Side-chain replacements in a nanobody against a Gallionella Sel1 repeat protein

The site on this Sel1 repeat family protein from Gallionella sp. posed a problem of mixed chemistry. Its helices presented phenylalanine, methionine and leucine beside a pair of glycines, where the backbone lay open, and among charged and polar side chains. A binder had to cover the greasy surface without stripping water from polar groups and leaving them unpaired.

The target sequence was: MWTRLTSPLWAGMLVFGLAAEVALATPEEDVAKANQLFEEADFKESTRLYLQAADQNYLPAQVHLGEMLMGGTEYNEAFGWFLTAAFQGDAAGQFNVGQMYLNGFGVEASPSKAFYWIKKAAEQDYLDAVRLLAASYRPVTEKSVEGQIDKGKSVEAESQLKNALGIEHNQEQADFWAAKLPALEKEARRLLKKVRDANEKKRAEEAEKAKEAQSKLLCGLKC

The starting binder was a nanobody of 117 residues: QVQLVESGGGLVQAGGSLRLSCAASGIKGNLFFMAWYRQDPGKQRALVARITALGTTTYDDSVKGRFTISRDNAKNTVHLQMNSLKPEDTAVYYCNAYSVLEIDEYWGQGTQVTVSS

Predicted starting complex, target first:
């Protein structure tokens, strides 16, 4: 089966020649179809399309496949896909690799390696990474934990709990990363609202189509 | 070879309870989800409940609040606790599982649940 051994570059050159005469699915189109197939419970074909797109270095597919493997607790394989995306500069892949180093999922836990990858994601304004760095650099003080200080806790104990990345507290760095949060959080809320509005519109359109189909059925019975 | 073996089916009066169990053997790696489907006489199989390896659950609207799915990842088992059973719950119940790593879906042989009024 030499076609499976054909290099991506050679296959891409041949596909370009055929694509001028026959439209070929892009990795983005493959992922859209895979999402639909997953909702239809065609899990085998869905997974194959995600894998096909990921093998073509489509970053969203690599990250999604990593997330699926995480959901199945296949940590070694999930790490491989997130790392593949992370080395290509994908911020979500970088953050997930960092999280896996924090938790020891698929790799030996390492706060220093986690910091490396989370910092790379934060440098791309990945919101969760920026939040984590802002929190991790912030010194623990009696004021900063005032609502959390119970009898028997101390600033030193809380400082150790907040040092998951194993980095030294640094107010200048904490302020730098925290300063990014208002704009990033505003954009995240805007995008979430946009998704919710689109879903509401879709549900309304589906409800109207269902209402029209029912009216046509009833009309067919009486008309 | 992967096998899913259901147990716990049977006859029960309306309002009663049953607990279905399914054990998976021969698995390479882990199961992404385990699920219960049911097939009413003369109909296609329909999802009842699904649970991922991380514990995320999905229920058909007709069973929400009455049925609870759970799994034991170490034993590769899934359970369906069925409470407040109705005659409409009468069906063959099938265990189902999916492996992302193997890109493969598995089915049990089914177990009959009969709810008498």
């Amino acid at each position: 089966m030499w076609t499976r051994l054909t290099s991506p570059l050679w296959a891409g050159m041949l596909v370009f020649g055929l694509a001028a005469e026959v439209a070929l699915a892009t990795p983005e189109e493959d992922v859209a179809k895979a999402n639909q197939l997953f909702e239809e419970a065609d899990f085998k074909e869905s997974t194959r399309l995600y894998l096909q797109a990921a093998d073509q270095n489509y970053l969203p597919a690599q990250v999604h496949l990593g997330e699926m493997l995480m959901g199945g607790t296949e940590y070694n394989e999930a790490f491989g896909w997130f790392l593949t995306a992370a080395f290509q500069g994908d911020a979500a892949g970088q953050f997930n690799v960092g999280q896996m180093y924090l938790n020891g999922f698929g790799v030996e836990a390492s706060p220093s390696k986690a910091f490396y990858w989370i910092k790379k994601a934060a440098e791309q304004d990945y919101l969760d990474a920026v939040r984590l760095l802002a929190a991790s650099y912030r010194p623990v003080t009696e004021k900063s934990v005032e609502g959390q200080i119970d009898k028997g806790k101390s600033v030193e104990a809380e400082s150790q709990l907040k040092n998951a990345l194993g980095i030294e507290h640094n107010q200048e760095q904490a302020d730098f990363w925290a300063a990014k949060l208002p704009a990033l959080e505003k954009e995240a809320r805007r995008l979430l609202k946009k998704v919710r509005d689109a879903n509401e519109k879709k549900r309304a359109e589906e409800a109207e189509k269902a209402k029209e189909a029912q009216s046509k059925l009833l009309c067919g019975l009486k008309c | 070879q992967v096998q899913l073996v259901e147990s716990g089916g049977g006859l029960v009066q309306a309002g009663g309870s049953l607990r279905l169990s399914c054990a998976a053997s021969g698995i390479k790696g882990n199961l992404f989800f385990m699920a219960w489907y049911r097939q009413d006489p003369g109909k296609q199989r329909a999802l009842v409940a699904r649970i991922t390896a991380l514990g995320t659950t999905t229920y058909d609207d007709s069973v929400k609040g009455r049925f609870t799915i759970s799994r034991d990842n170490a034993k590769n088992t899934v359970h369906l606790q069925m409470n407040s059973l109705k005659p409409e719950d009468t069906a063959v119940y099938y265990c189902n599982a999916y492996s992302v790593l193997e890109i493969d879906e598995y089915w049990g042989q089914g177990t009959q649940v009969t709810v008498s009024s």

All structures and outcomes here were computed predictions, and none was measured. Numbering runs sequentially along each chain and follows no antibody scheme.

In the starting model, binder F33, R50 and Y98 gathered around target F43, while binder F32, A53 and L54 covered the target's G71 to T73 stretch. Binder N30 hydrogen-bonded to target T73 and E74. From CDR3, V100 met target L69, L101 lay against target E74 and E77, I103 touched target K44 and T47, and D104 formed a salt bridge with that lysine.

With V100I+E105Q in place, the binder was predicted to outperform the starting design. In CDR3, the larger isoleucine kept the contact with target L69 and also reached M68. Binder E105 had only grazed target F43, whereas glutamine rested against it and hydrogen-bonded to the backbone of A41 and F43. Elsewhere, binder F33 and R50 gained target F38 and binder Y37 gained A41, while binder Y98 lost K44. Either fuller hydrophobic packing or the new amide donor could have helped. The double mutant became the current lead.

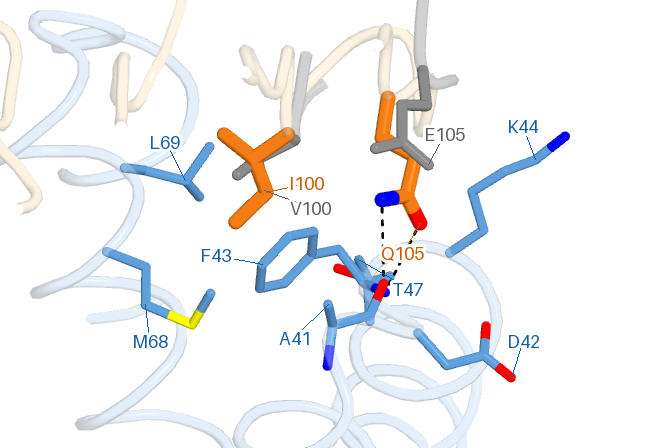
V100I+E105Q is shown with target A41, F43, M68 and L69, with old side chains in gray, new ones in orange and target residues in blue. The close-ups each come from a single predicted structure, whose polar contacts are dashed; the text goes by what most predictions agree on, which may be fewer bonds.

Predicted binding for the T52Q+Y98N mutant was far weaker than for the current lead. Binder T52 had only brushed target G71, but Y98 had lain against target F43 and hydrogen-bonded to its backbone and to T47. The mutant could not be placed reliably. Asparagine was probably too short to do the tyrosine's work, although T52Q may have contributed.

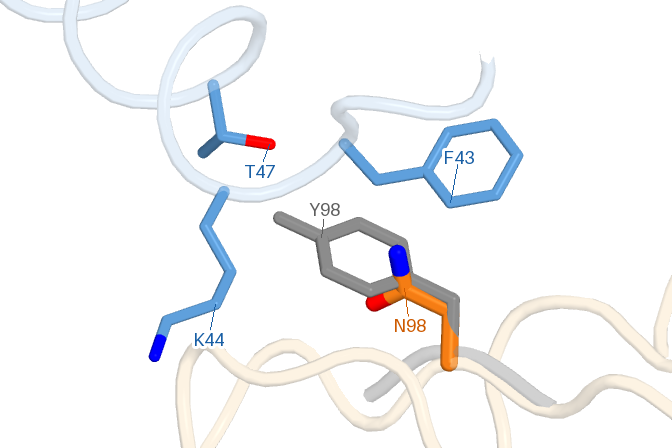
Y98N is shown with target F43, K44 and T47, the mutant laid onto the earlier design's pose.

F33M appeared to compromise modelled binding. In CDR1, phenylalanine had touched target F38 and F43, and methionine kept only F43. Binder Y98 regained target K44, but binder Y37 lost A41, R50 lost F38, and A53 lost a backbone hydrogen bond to target G71. A flat, rigid ring may have suited the surface of F43 better than a flexible thioether. The lead was unchanged.

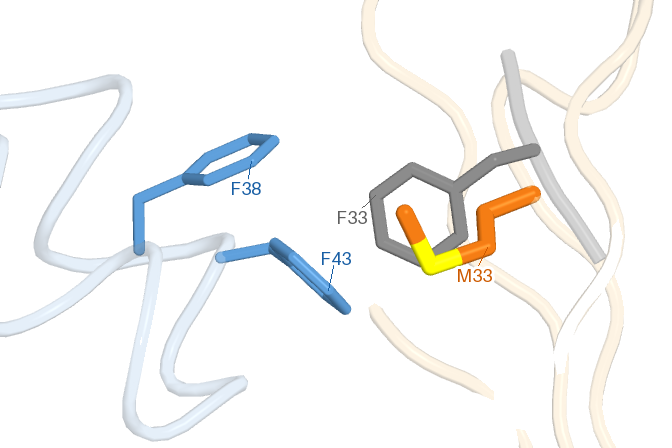
F33M is shown with target F38 and F43.

Carrying R50S+L101P, the binder was predicted to fall far short of the current lead. Binder R50 in CDR2 had leaned on target F38, and L101 on target E74 and E77. No dependable pose emerged for the mutant. Serine removed most of a long side chain and proline could have distorted CDR3, but their effects could not be separated.

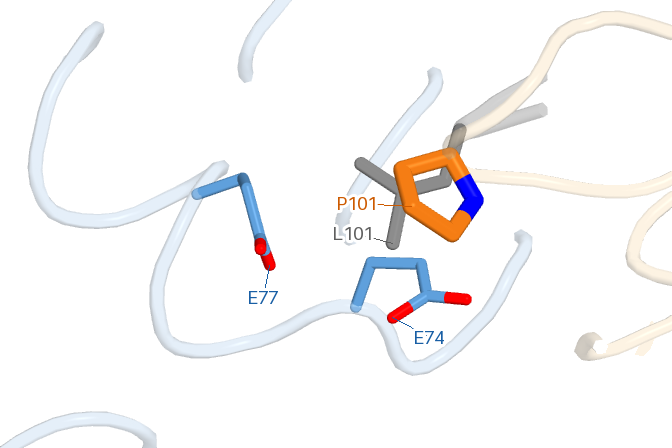
L101P is shown with target E74 and E77, the mutant laid onto the earlier design's pose.

Computed binding strength for F32Y was higher than for the current lead. This CDR1 ring covered target M68, G71 and G72 both before and after, and the only new contact was between binder Q105 and target K44. A hydroxyl might have been welcome near exposed glycine backbone, but no new hydrogen bond appeared to explain the gain. F32Y was carried forward.

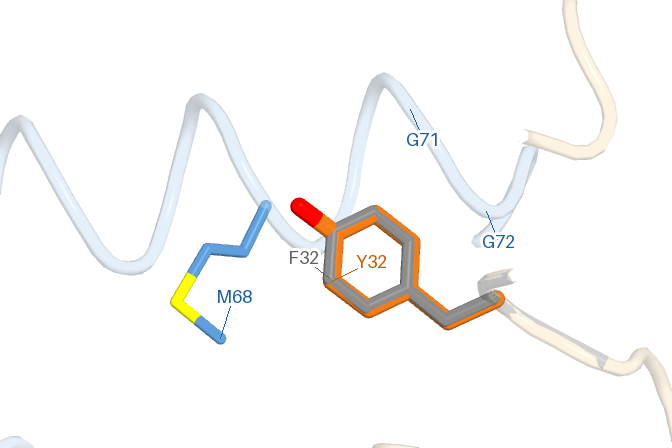
F32Y is shown with target M68, G71 and G72.

A53Q appeared neutral in the prediction. Like alanine, this CDR2 glutamine touched target G72 and made a backbone hydrogen bond to G71. It also reached target T73, and binder N30 gained a hydrogen bond to the G72 backbone. There seemed to be room for a longer side chain but no net benefit, and the lead kept alanine.

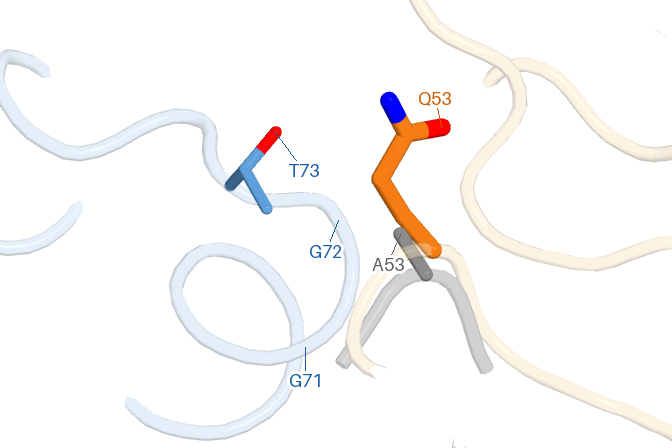
A53Q is shown with target G71, G72 and T73.

With R50Y+Y98R, the binder was expected to underperform the current lead by a wide margin. Binder R50 had contacted target F38, and Y98 had engaged target F43 and T47, but the mutant's placement was too uncertain to assign contacts. The pair preserved overall composition, which suggested that it mattered where the ring and the charge sat.

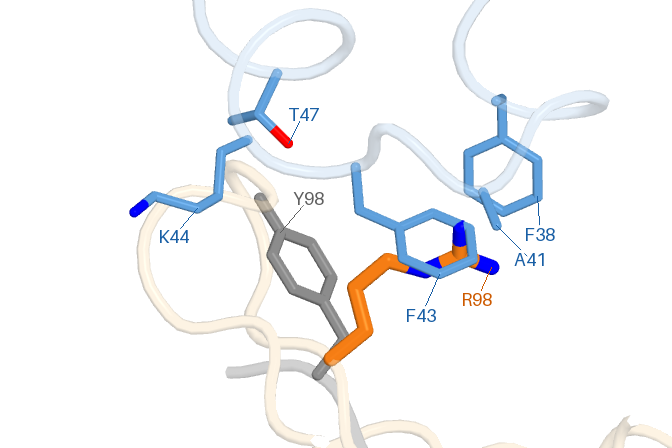
Y98R is shown with target F38, F43, K44 and T47, the mutant laid onto the earlier design's pose.

Modelled binding for T52N+A53N was far below that of the current lead. In CDR2, N52 settled against target G71, which threonine had hardly reached. N53 kept alanine's contacts and added hydrogen bonds to target T73 and the G72 backbone. However, binder Y32 lost target G72, binder L54 lost a backbone hydrogen bond to G71, and binder Q105 left K44. The new bonds perhaps failed to repay the cost of desolvating the amides and displacing their neighbours.

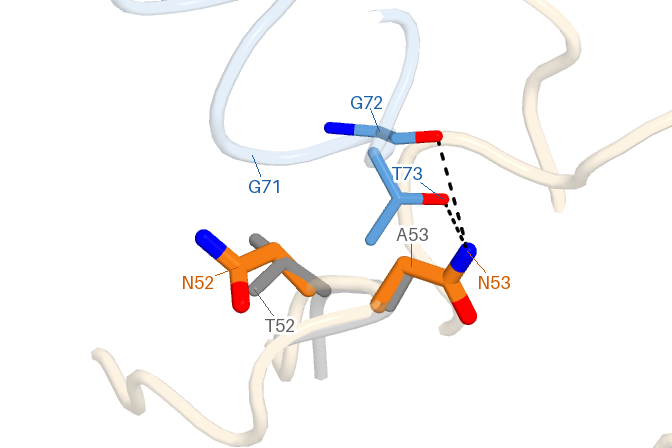
T52N+A53N is shown with target G71, G72 and T73.

L31P+I103Q appeared to weaken predicted binding severely. Binder L31 in CDR1 had only skimmed target G72, while I103 had rested on target K44 and T47. The mutant had no trustworthy bound arrangement. Proline may have strained CDR1, or glutamine may have been a poor cover for the nonpolar parts of the lysine and threonine. Neither replacement was kept.

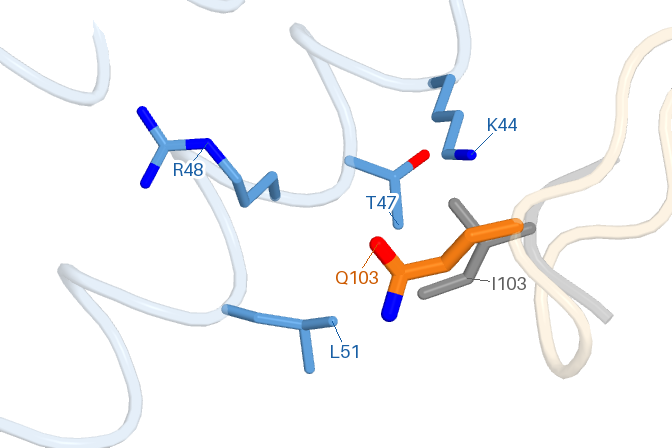
I103Q is shown with target K44, T47, R48 and L51.

With R50H alone, the binder fared far worse than the current lead in the prediction. Arginine had lain against target F38, and the histidine mutant could not be positioned with confidence. A short, mostly neutral ring plausibly lacked the reach or positive charge that lets arginine pair with an aromatic face.

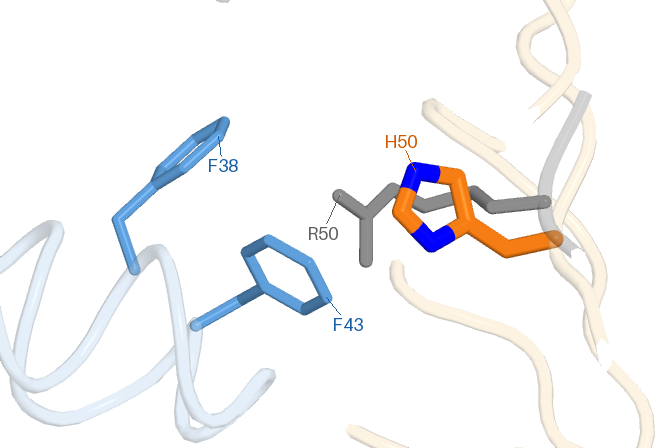
R50H is shown with target F38 and F43.

Predicted binding for F33Y was stronger than for the current lead. Tyrosine kept target F43 and gave up F38. Binder N30 gained hydrogen bonds to target E74 and the T73 backbone, and binder Y32 reached F43. The contacts lost by binder Y37, R50 and A53 were the same as with F33M, so those losses alone could not explain methionine's result. The comparison suggested that an aromatic ring beside F43 mattered more than touching F38. This mutant became the lead.

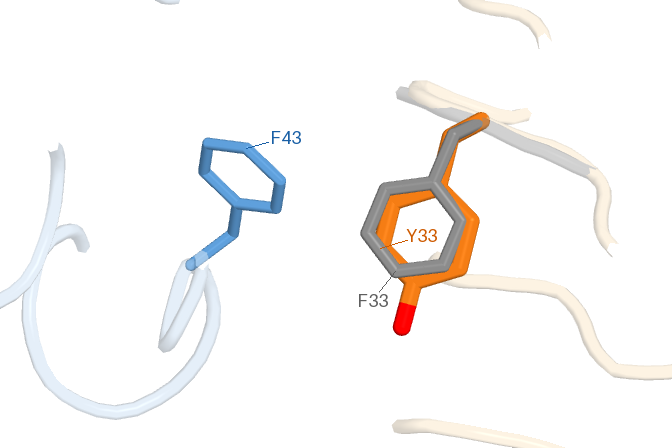
F33Y is shown with target F43, the old binder laid onto the new pose.

R50Y appeared to compromise computed binding greatly. In the current lead, binder R50 now rested on target F43, and with tyrosine no reliable pose was found. Taken with histidine, this implied that a ring could not stand in for the long, cationic arginine, even beside the target's phenylalanines.

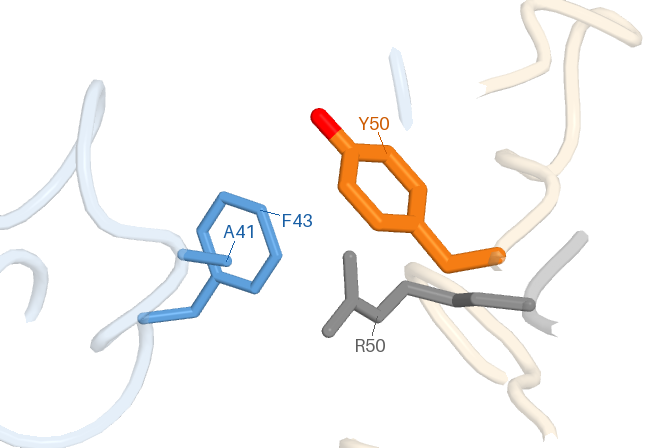
R50Y is shown with target A41 and F43.

With Q105E restoring the starting residue, the binder was predicted to match the current lead. Both side chains made only glancing contact with target K44, so glutamine's earlier hydrogen bonds were no longer at stake. This hinted that V100I was the more lasting part of the earlier pair, though the surrounding sequence had since changed. Q105 stayed.

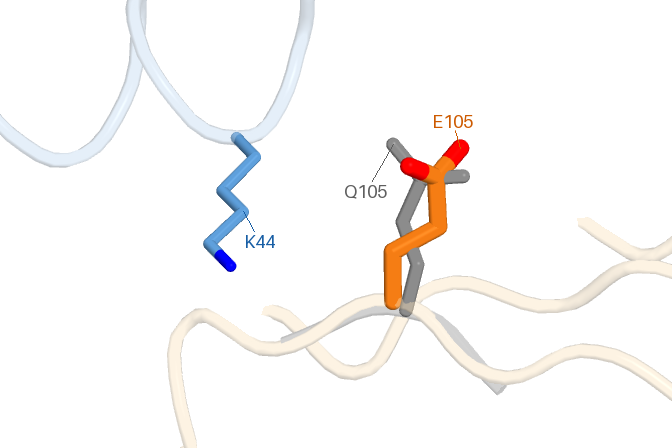
Q105E is shown with target K44.

Expected binding strength for K28T+T56S was level with the current lead. Neither binder position, in CDR1 and CDR2 respectively, held a persistent target contact before or after. Binder I103 picked up target W2 without evident benefit, and the pair was not adopted.

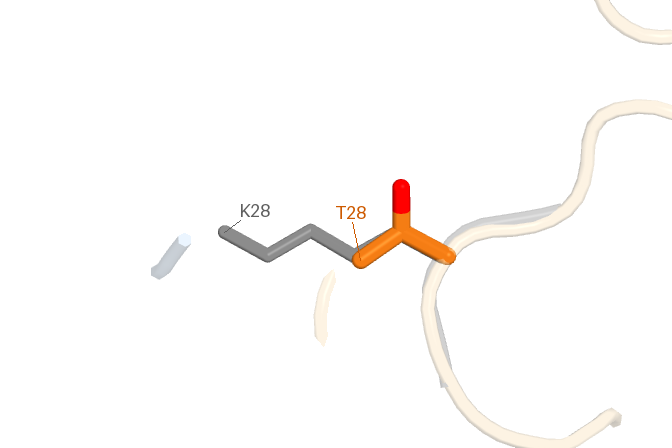
K28T is shown, with no target residue close enough to be drawn.

K28T by itself appeared neutral for predicted binding. Neither lysine nor threonine consistently reached the target, so this charge probably lay outside the working interface. The lead kept K28.

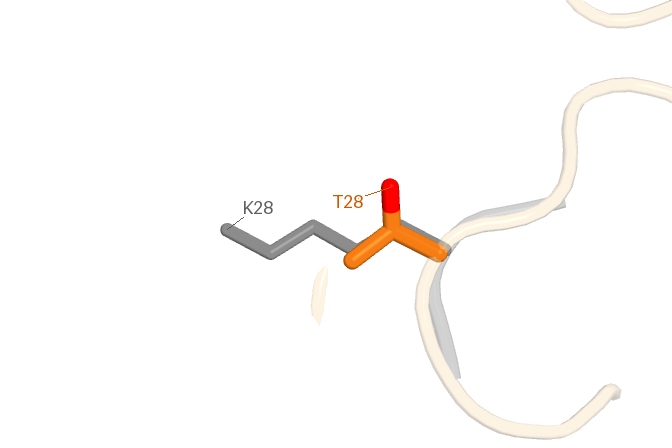
The single replacement K28T is shown, with no target residue near enough to draw.

The best design overall carried F32Y+F33Y+V100I+E105Q and was predicted to bind far better than the start, with moderate confidence in its modelled interface. Its sequence was: QVQLVESGGGLVQAGGSLRLSCAASGIKGNLYYMAWYRQDPGKQRALVARITALGTTTYDDSVKGRFTISRDNAKNTVHLQMNSLKPEDTAVYYCNAYSILEIDQYWGQGTQVTVSS

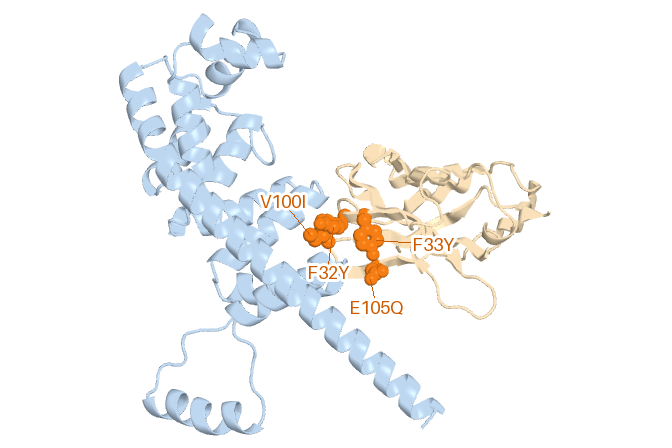
The whole final complex is shown with the target in pale blue, the binder in pale orange and the side chains that differ from the start as orange spheres.

The predictions favored a binder that surrounded target F43 with aromatic rings and an arginine. Tyrosine was preferred to phenylalanine at binder positions 32 and 33, R50 tolerated no replacement tried, and Y98 supplied both packing and hydrogen bonds. Aliphatic I100, L101 and I103 covered the neighbouring helical surface, although they, like Y98, were changed only in pairs. Binder N30 and D104 provided polar partners for target T73, E74 and K44 but were never varied. The changes tried at binder positions 28 and 56, and the reversion at 105, made little difference. The predictions argued against methionine at 33, histidine or tyrosine at 50, and paired asparagines at 52 and 53. Less directly, they also disfavored prolines in the contact loops and trading Y98 or I103 for more polar side chains.